# Designing a minibinder against a Bradyrhizobium DUF1476 protein

A phenylalanine stands at the end of a target helix, just before a short, glycine-rich loop. Around it lies a site of hydrophobic side chains bordered by charged ones. The target is a DUF1476 domain-containing protein from an unclassified Bradyrhizobium, possibly just one domain of it, and the binder is a helical protein of 65 residues. All structures and binding effects described here come from computation, with no laboratory measurement behind them.

Target sequence: MTTFDKREEAFEKKFALEADLKFKAEARGNRLFALWAAEQLGLTGDAAVAYAKEQLAAVFAEGGETAVIRKITGDFAAKGLNFTPDNIRIRWREFFAEALAQLKTGG

Starting binder: QPPPSKAIKAIMFLYNTYYDNESEEMEELKEVLEDWEKAGGKNQEEIEKKAIKALIRFILTHILN

The predicted pose of the binder on its target:
């Protein structure tokens, strides 16, 4: 393996590791967010788990993050919770940052 | 062939990243990609449903466990 081949291989490995970390942080952050949202809605046990699975699936559906935020805003409004879509988006970002921190500490 | 959806792109990513995973969940991801490629743009609603289901199973089993 030449020096050029080793450099190209190292770049590809680093890119793959970063993409893997990002994917894991997005999945973990979505779960943290969905469980927080379920708690706000008064869901417990199997209902909270089902709600979290629904939100994970919605992230991969058409509309993605925007559609999830809009749905959760509506769910909250129906319960009399006055979160704006912007407030919910900020929480989404906070949970992503928390998930990334957990992954970096092994947790 | 239409461009891959977000779900199909995620499956492509997982299949390439976890290439040595030999689980039933990985086999299901592979089947979705084969179905998507064979369909040539047809049955996209059914393929998308299958994709999301397979993706969630893989994530819950191998990513978030």
């Amino acid at each position: 393996m030449t020096t050029f081949d080793k450099r190209e291989e190292a770049f590809e490995k680093k890119f793959a590791l970063e993409a893997d970390l990002k994917f894991k942080a997005e999945a973990r952050g979505n779960r943290l967010f969905a469980l927080w949202a379920a708690e706000q809605l008064g869901l417990t046990g199997d209902a909270a788990v089902a709600y979290a699975k629904e939100q994970l699936a919605a992230v991969f559906a058409e509309g993605g993050e925007t559609a999830v935020i809009r749905k959760i805003t509506g769910d909250f409004a129906a319960k009399g919770l006055n979160f704006t879509p912007d407030n919910i988006r900020i929480r989404w970002r906070e949970f992503f940052a928390e998930a990334l921190a957990q992954l970096k500490t092994g947790g | 062939q239409p461009p891959p959806s977000k779900a199909i792109k995620a499956i492509m990513f997982l299949y390439n990243t976890y290439y040595d995973n030999e689980s039933e969940e990985m086999e299901e991801l592979k089947e979705v990609l084969e179905d998507w490629e064979k369909a040539g743009g047809k049955n996209q609603e059914e393929i998308e449903k299958k994709a999301i289901k397979a993706l969630i199973r893989f994530i819950l089993t191998h990513i978030l466990n």

That phenylalanine is Phe60. The binder meets it and the rest of the site through helices 1 and 3 and the loops that follow them. Each step makes one substitution in the working design, the best binder so far.

## Step 1: K6R

What happens when the binder's Lys6, in helix 1, becomes arginine?

Result: Predicted binding is improved. Lysine hydrogen-bonds to the target's Val59 backbone and rests against Phe60. Arginine bonds to the backbones of both Val59 and Ala61 and touches Gly64, although it and the binder's Ile52 lose contact with Phe60. Its guanidinium group offers several donors, which probably suits the carbonyls exposed where a helix ends. K6R enters the working design.

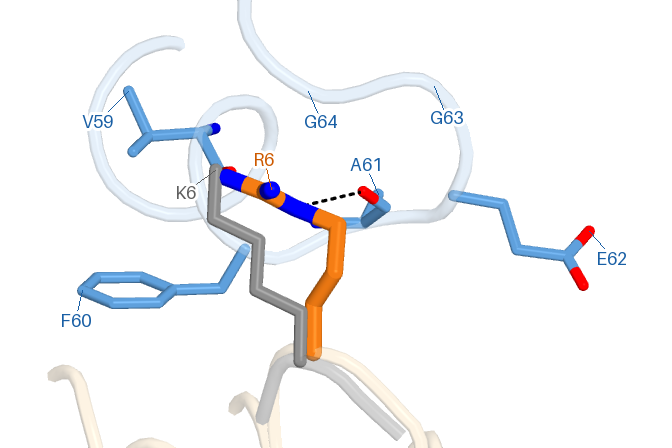
K6R beside the target's Val59 to Gly64, with the old side chain gray, the new one orange and target residues blue. Here and below, any dashes link polar atoms that lie close in one sampled model; the description keeps to bonds found in a majority of the models.

## Step 2: L14I

Can isoleucine stand in for the binder's Leu14 in helix 1?

Result: Predicted binding is much weaker. Leucine lies against the target's Phe23, whereas isoleucine meets Phe60, with the binder in a different pose. The two are isomers, so shape is the likely issue. Leu14 stays.

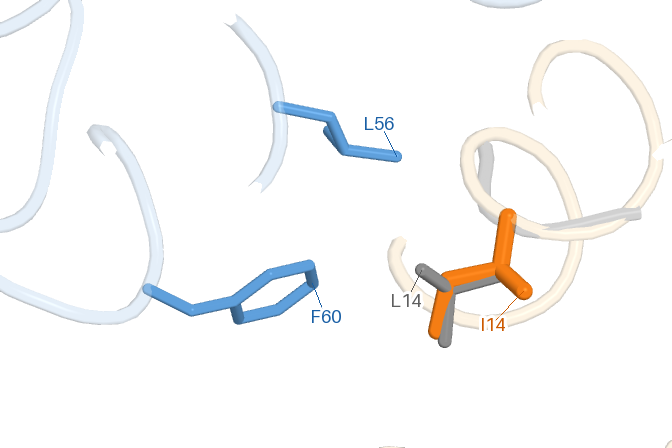
L14I near the target's Leu56 and Phe60, with the old binder laid onto the new pose.

## Step 3: Y18W

How does tryptophan fare in place of Tyr18, in the loop after the binder's helix 1?

Result: The predicted effect is negative. Tryptophan preserves tyrosine's hydrogen bond to the target's Asp20 and adds contact with Lys24, while the binder's Ala10 and Ile63 gain Phe23. These gains do not explain the decline, though the bulkier ring may present its donor less favorably. Tyr18 is retained.

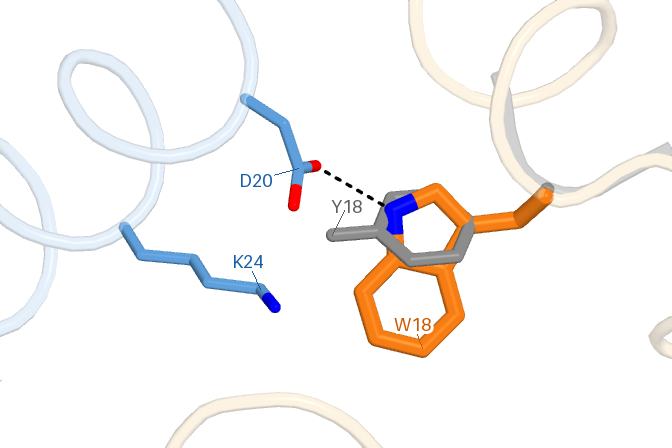
Y18W with the target's Asp20 and Lys24.

## Step 4: R6Y

What if the binder's new Arg6 becomes tyrosine?

Result: The variant scores far below the working design. Arginine bonds to the target's Val59 and Ala61 backbones, but with tyrosine no reliable binding arrangement emerges. A lone hydroxyl on a rigid ring is probably a poor replacement for a flexible, charged donor. Arg6 remains.

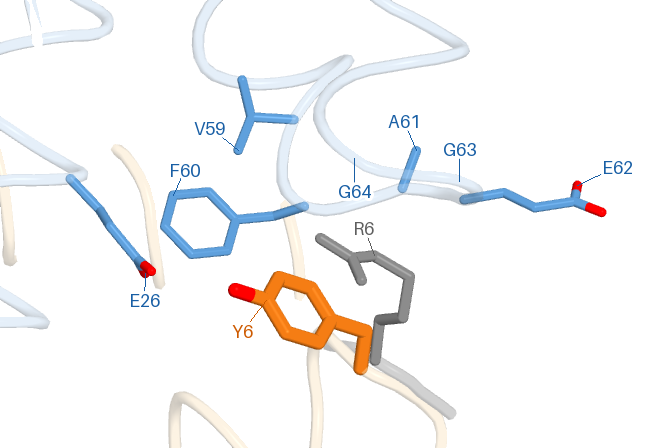
R6Y near the target's Glu26 and Val59 to Gly64.

## Step 5: I59T

What does a smaller, more polar threonine do at the binder's Ile59, in helix 3?

Result: The substitution is predicted to boost binding. Isoleucine touches the target's Phe23, Leu56 and Phe60, and threonine keeps the latter two. Elsewhere, the binder's Ala10 leaves Phe60, while Arg6 gains contact with Phe60 and Ala61 and a hydrogen bond from its own backbone to Glu62. A smaller side chain may let the binder settle closer to the target's loop. I59T is carried forward.

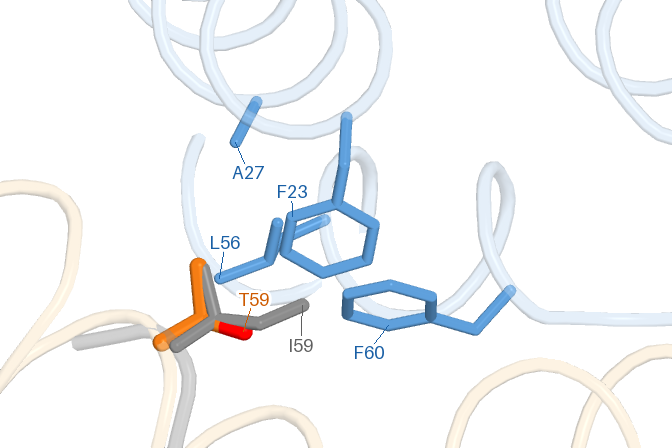
I59T among the target's Phe23, Ala27, Leu56 and Phe60.

## Step 6: L64D

What follows when Leu64, in the binder's terminal loop, becomes aspartate?

Result: Predicted binding is essentially unchanged. Leucine contacts the target's Ala27, Arg28 and Arg31, and its backbone hydrogen-bonds to Arg31. Aspartate gives up Ala27 and that bond but forms salt bridges with both arginines, and the binder's Thr59 loses Phe60. Charge pairing seems to roughly repay the lost hydrophobic contact. The working design keeps Leu64.

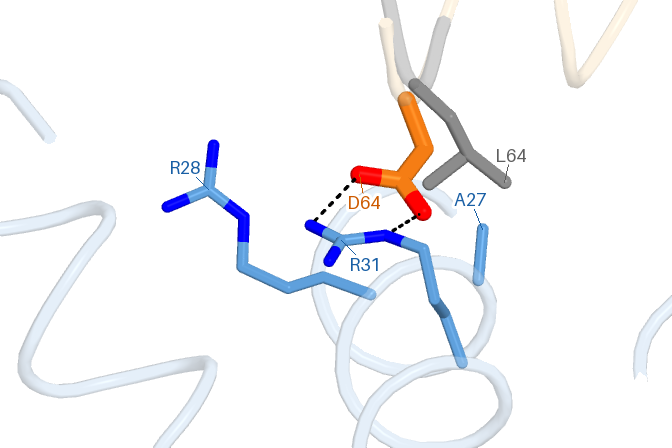
L64D with the target's Ala27, Arg28 and Arg31.

## Step 7: L64Y

And if the same binder position takes tyrosine?

Result: Predicted binding is sharply reduced. Tyrosine hydrogen-bonds to the target's Ala27 backbone and touches Ala27, Arg31 and Leu56, but loses leucine's contact with Arg28 and its backbone bond to Arg31. Aspartate also lacks that bond, so Arg28 looks like the more telling loss. The substitution is dropped.

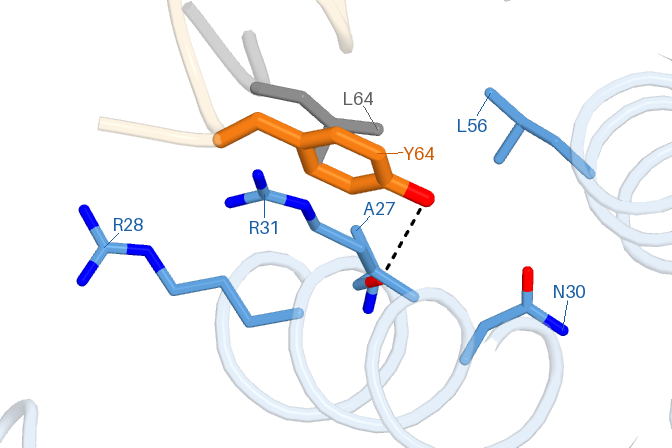
L64Y among the target's Ala27, Arg28, Asn30, Arg31 and Leu56.

## Step 8: L60E

How does glutamate compare with the binder's Leu60 in helix 3?

Result: The predicted effect is about neutral. Leucine touches the target's Lys53 and Leu56. Glutamate keeps only Leu56, and the binder's Ile56 picks up Lys53. No salt bridge appears, a reminder that nearby opposite charges need not pair. Leu60 stays.

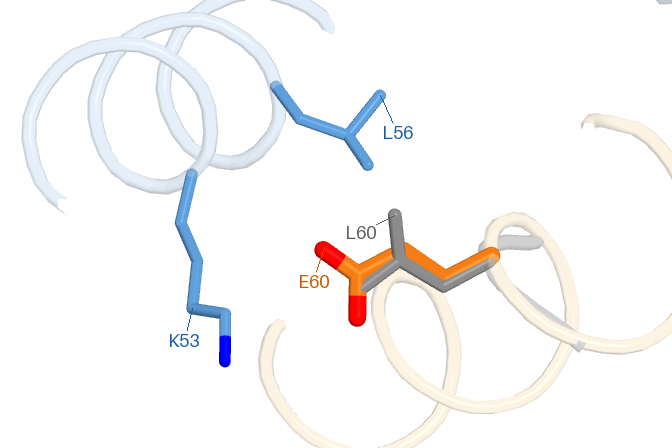
L60E beside the target's Lys53 and Leu56.

## Step 9: L60I

What about isoleucine at the binder's position 60?

Result: It scores level with the working design. Like leucine, it meets the target's Lys53 and Leu56. Taken with glutamate, this suggests a tolerant position, where the very exchange that is costly at position 14 makes little difference. Leucine is kept.

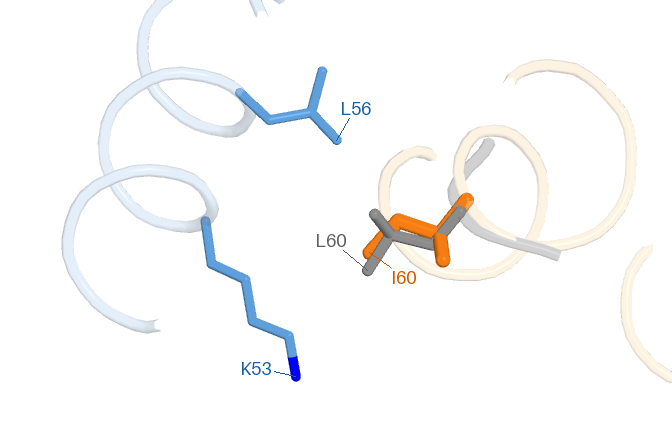
L60I beside the target's Lys53 and Leu56.

## Step 10: Y18F

What happens when the binder's Tyr18 sheds its hydroxyl to become phenylalanine?

Result: The predicted effect is strongly negative. Phenylalanine cannot donate tyrosine's hydrogen bond to the target's Asp20, and the binder's placement becomes uncertain. Tryptophan keeps that bond and suffers less, so the donor appears to matter. Tyr18 remains.

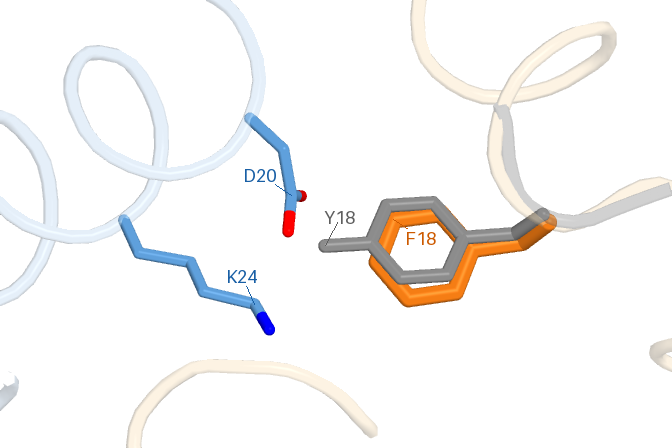
Y18F near the target's Asp20 and Lys24, with the variant laid onto the earlier design's pose.

## Step 11: R6W

Can tryptophan take over from the binder's Arg6?

Result: The substitution is predicted to diminish binding greatly. Arginine by now bonds to the target's Val59, Ala61 and Glu62 and also touches Phe60 and Gly64. With tryptophan, no trustworthy complex is predicted. Its single ring donor probably cannot reproduce that network, and Arg6 is retained.

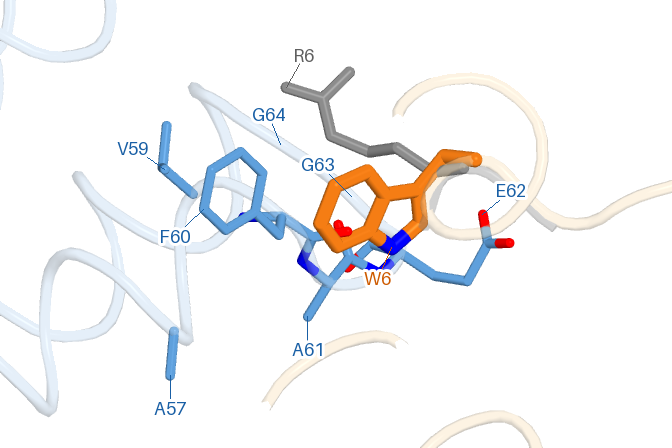
R6W near the target's Ala57 and Val59 to Gly64, with the variant laid onto the earlier design's pose.

## Step 12: R6V

How does a compact valine do at the binder's position 6?

Result: Predicted binding is far weaker, and the docking is uncertain. Valine has neither the reach nor the side-chain donors that arginine brings to the target's Val59 and Ala61. Excess bulk therefore seems unlikely to be the whole problem with the aromatics. Arginine stays.

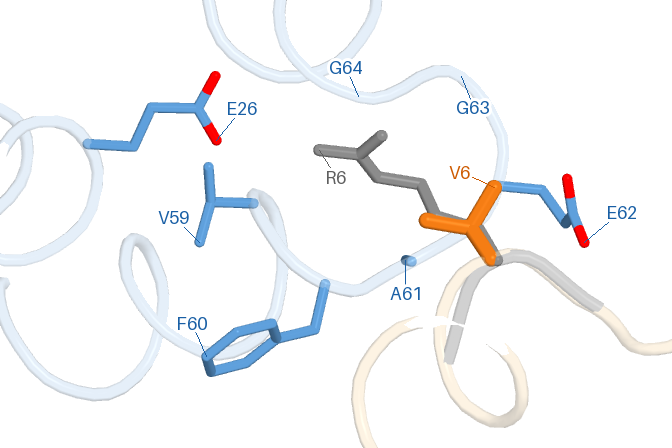
R6V near the target's Glu26 and Val59 to Gly64, with the variant laid onto the earlier design's pose.

## Step 13: L64V

What if the binder's Leu64 is shortened to valine?

Result: This variant scores far below the working design. Valine still touches the target's Ala27 and Arg31 but loses Arg28 and the backbone bond to Arg31. The binder's Arg6 also loses packing against Ala61, and Thr59 against Phe60. Leucine and aspartate both engage Arg28 while tyrosine and valine miss it, which may explain the split. Leu64 is kept.

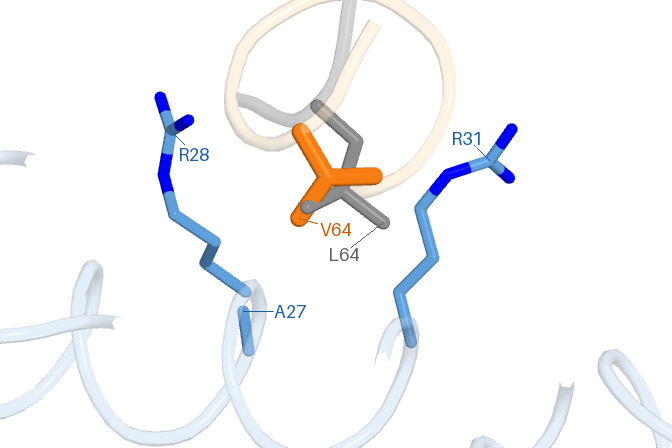
L64V with the target's Ala27, Arg28 and Arg31.

## Step 14: F13Y

What does an added hydroxyl do to Phe13, in the binder's helix 1?

Result: Predicted binding is reduced. Phenylalanine nestles against the target's Ala19, Asp20 and Phe23. Tyrosine hydrogen-bonds to the Asp20 backbone but packs only against Phe23. The new bond apparently does not make up for the lost packing, and Phe13 remains.

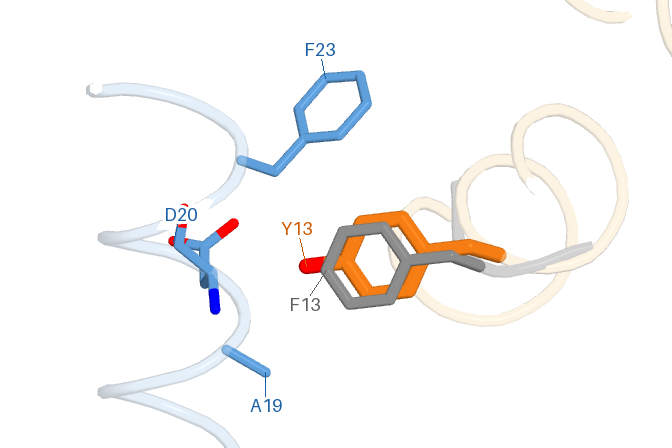
F13Y with the target's Ala19, Asp20 and Phe23.

## Step 15: I56K

How does lysine fare in place of the binder's Ile56, in helix 3?

Result: Predicted binding falls steeply. Isoleucine sits against the target's Leu56 and Ala57, whereas the lysine variant has no dependable pose. A positive charge is probably unwelcome on this hydrophobic patch, close to the target's Lys53. The substitution is set aside.

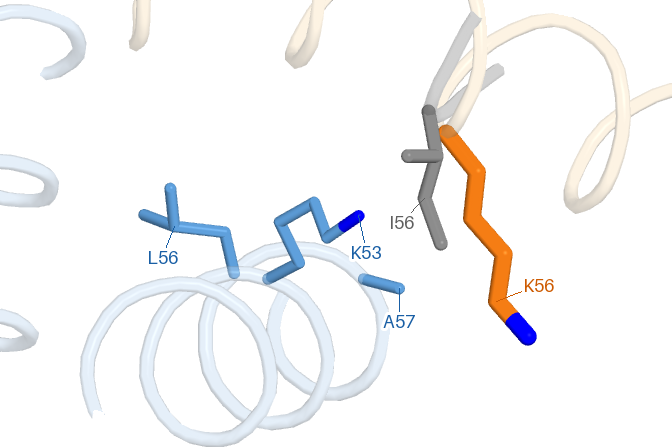
I56K near the target's Lys53, Leu56 and Ala57.

## Step 16: N65S

Does it matter if the binder's terminal Asn65 becomes serine?

Result: Predicted binding is about the same. Neither residue holds a lasting contact with the target. The binder's Thr59 loses Phe60, as it does with L64D, suggesting that this contact is marginal. Asn65 stays.

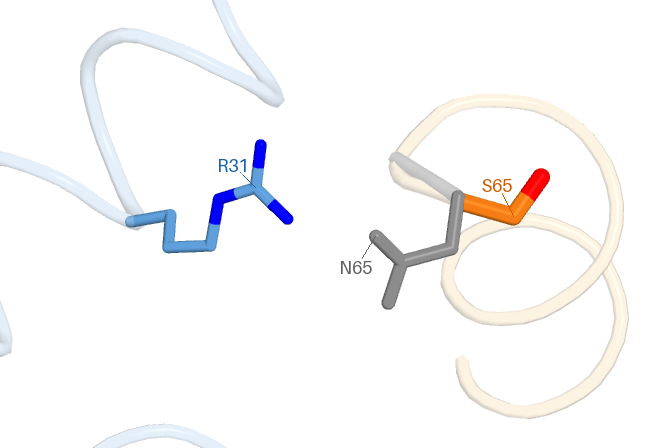
N65S near the target's Arg31.

## Step 17: L14F

What happens when the binder's Leu14 grows into phenylalanine?

Result: The predicted effect is heavily negative. Leucine's contact with the target's Phe23 gives way to a complex that cannot be placed with confidence. Isoleucine fares badly too, so this spot seems to need leucine's particular shape as well as its hydrophobicity. Leu14 is retained.

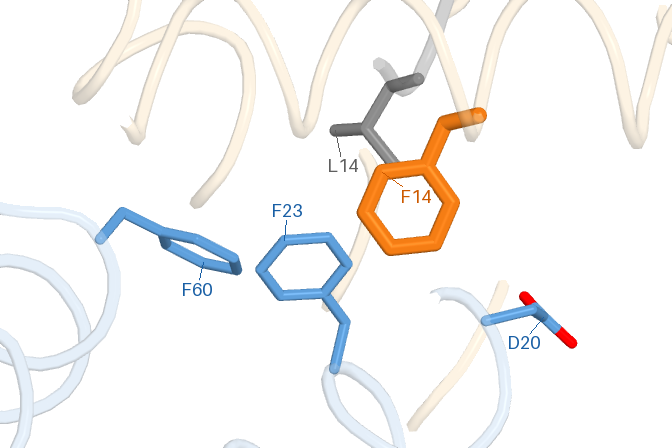
L14F near the target's Asp20, Phe23 and Phe60.

## Step 18: R6Y

How does tyrosine do at the binder's position 6 with Thr59 now present?

Result: Predicted binding is again much weaker. This time a pose emerges, in which tyrosine touches only the target's Phe60 and all of arginine's hydrogen bonds are gone. The binder's Ile52 and Ile56 gain Phe60, while Ile52 loses Ala61 and Thr59 loses Phe60. Rearranged packing seems unable to replace the polar network. Arg6 remains.

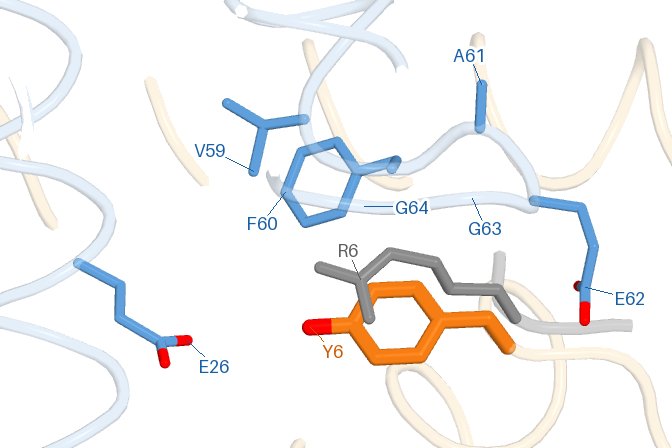
R6Y near the target's Glu26 and Val59 to Gly64.

## Step 19: I56V

What if the binder's Ile56 is trimmed to valine?

Result: Predicted binding is stronger. Valine keeps isoleucine's contacts with the target's Leu56 and Ala57 and adds Lys53 and Phe60, although the binder's Arg6 no longer packs against Ala61. Removing one carbon may let helix 3 sit more snugly while staying hydrophobic, which lysine does not. I56V joins the working design.

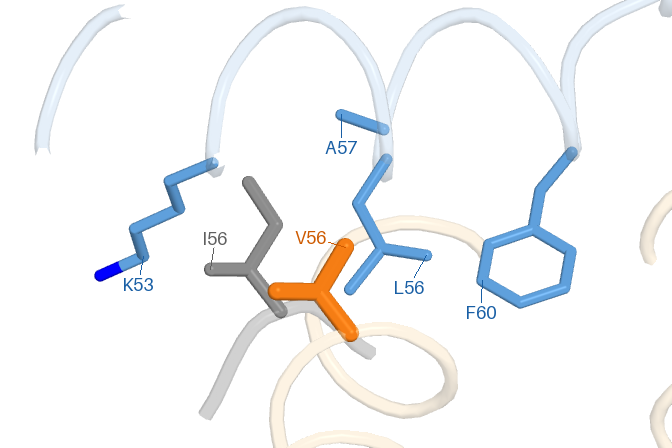
I56V among the target's Lys53, Leu56, Ala57 and Phe60.

## The final design

The best design overall carries K6R, I59T and I56V. It scores far above the starting binder, and its interface is predicted with confidence.

Final binder: QPPPSRAIKAIMFLYNTYYDNESEEMEELKEVLEDWEKAGGKNQEEIEKKAIKALVRFTLTHILN

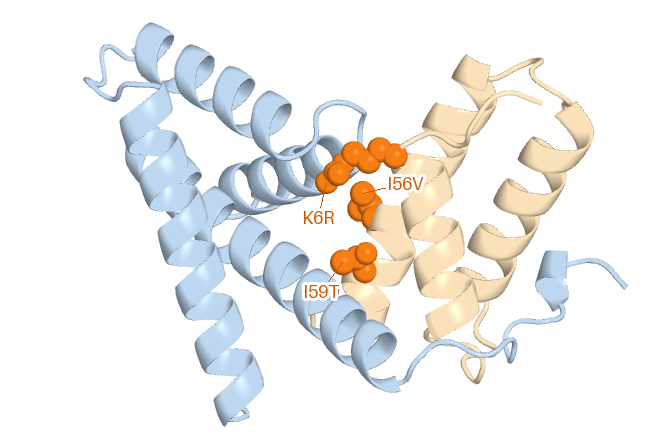
The whole final complex, with the target pale blue, the binder pale orange and side chains that differ from the start as orange spheres.

## What this target wants from a binder

Where the target's helix ends, at Val59 and Ala61, the predictions favor a long, flexible hydrogen-bond donor. Arginine at binder position 6 does best, ahead of lysine, while aromatics and valine do very poorly. The target's Asp20 also calls for a donor, with tyrosine preferred at binder position 18.

Against the target's Phe23, the predictions favor the binder's Phe13 and Leu14, and even close relatives are best avoided. Over the target's Leu56, Ala57 and Phe60, they favor compact, uncharged side chains, namely the binder's Val56 and Thr59, and disfavor lysine at position 56. The binder's Thr17, Ile52, Leu55 and Ile63 also line the interface but are untested.

Binder position 64 appears to need a side chain that engages both of the target's Arg28 and Arg31, as leucine and aspartate do and valine and tyrosine do not. Binder positions 60 and 65 tolerate the substitutions tried. Throughout, an extra contact or hydrogen bond does not guarantee stronger predicted binding, and a smaller side chain can be the better fit.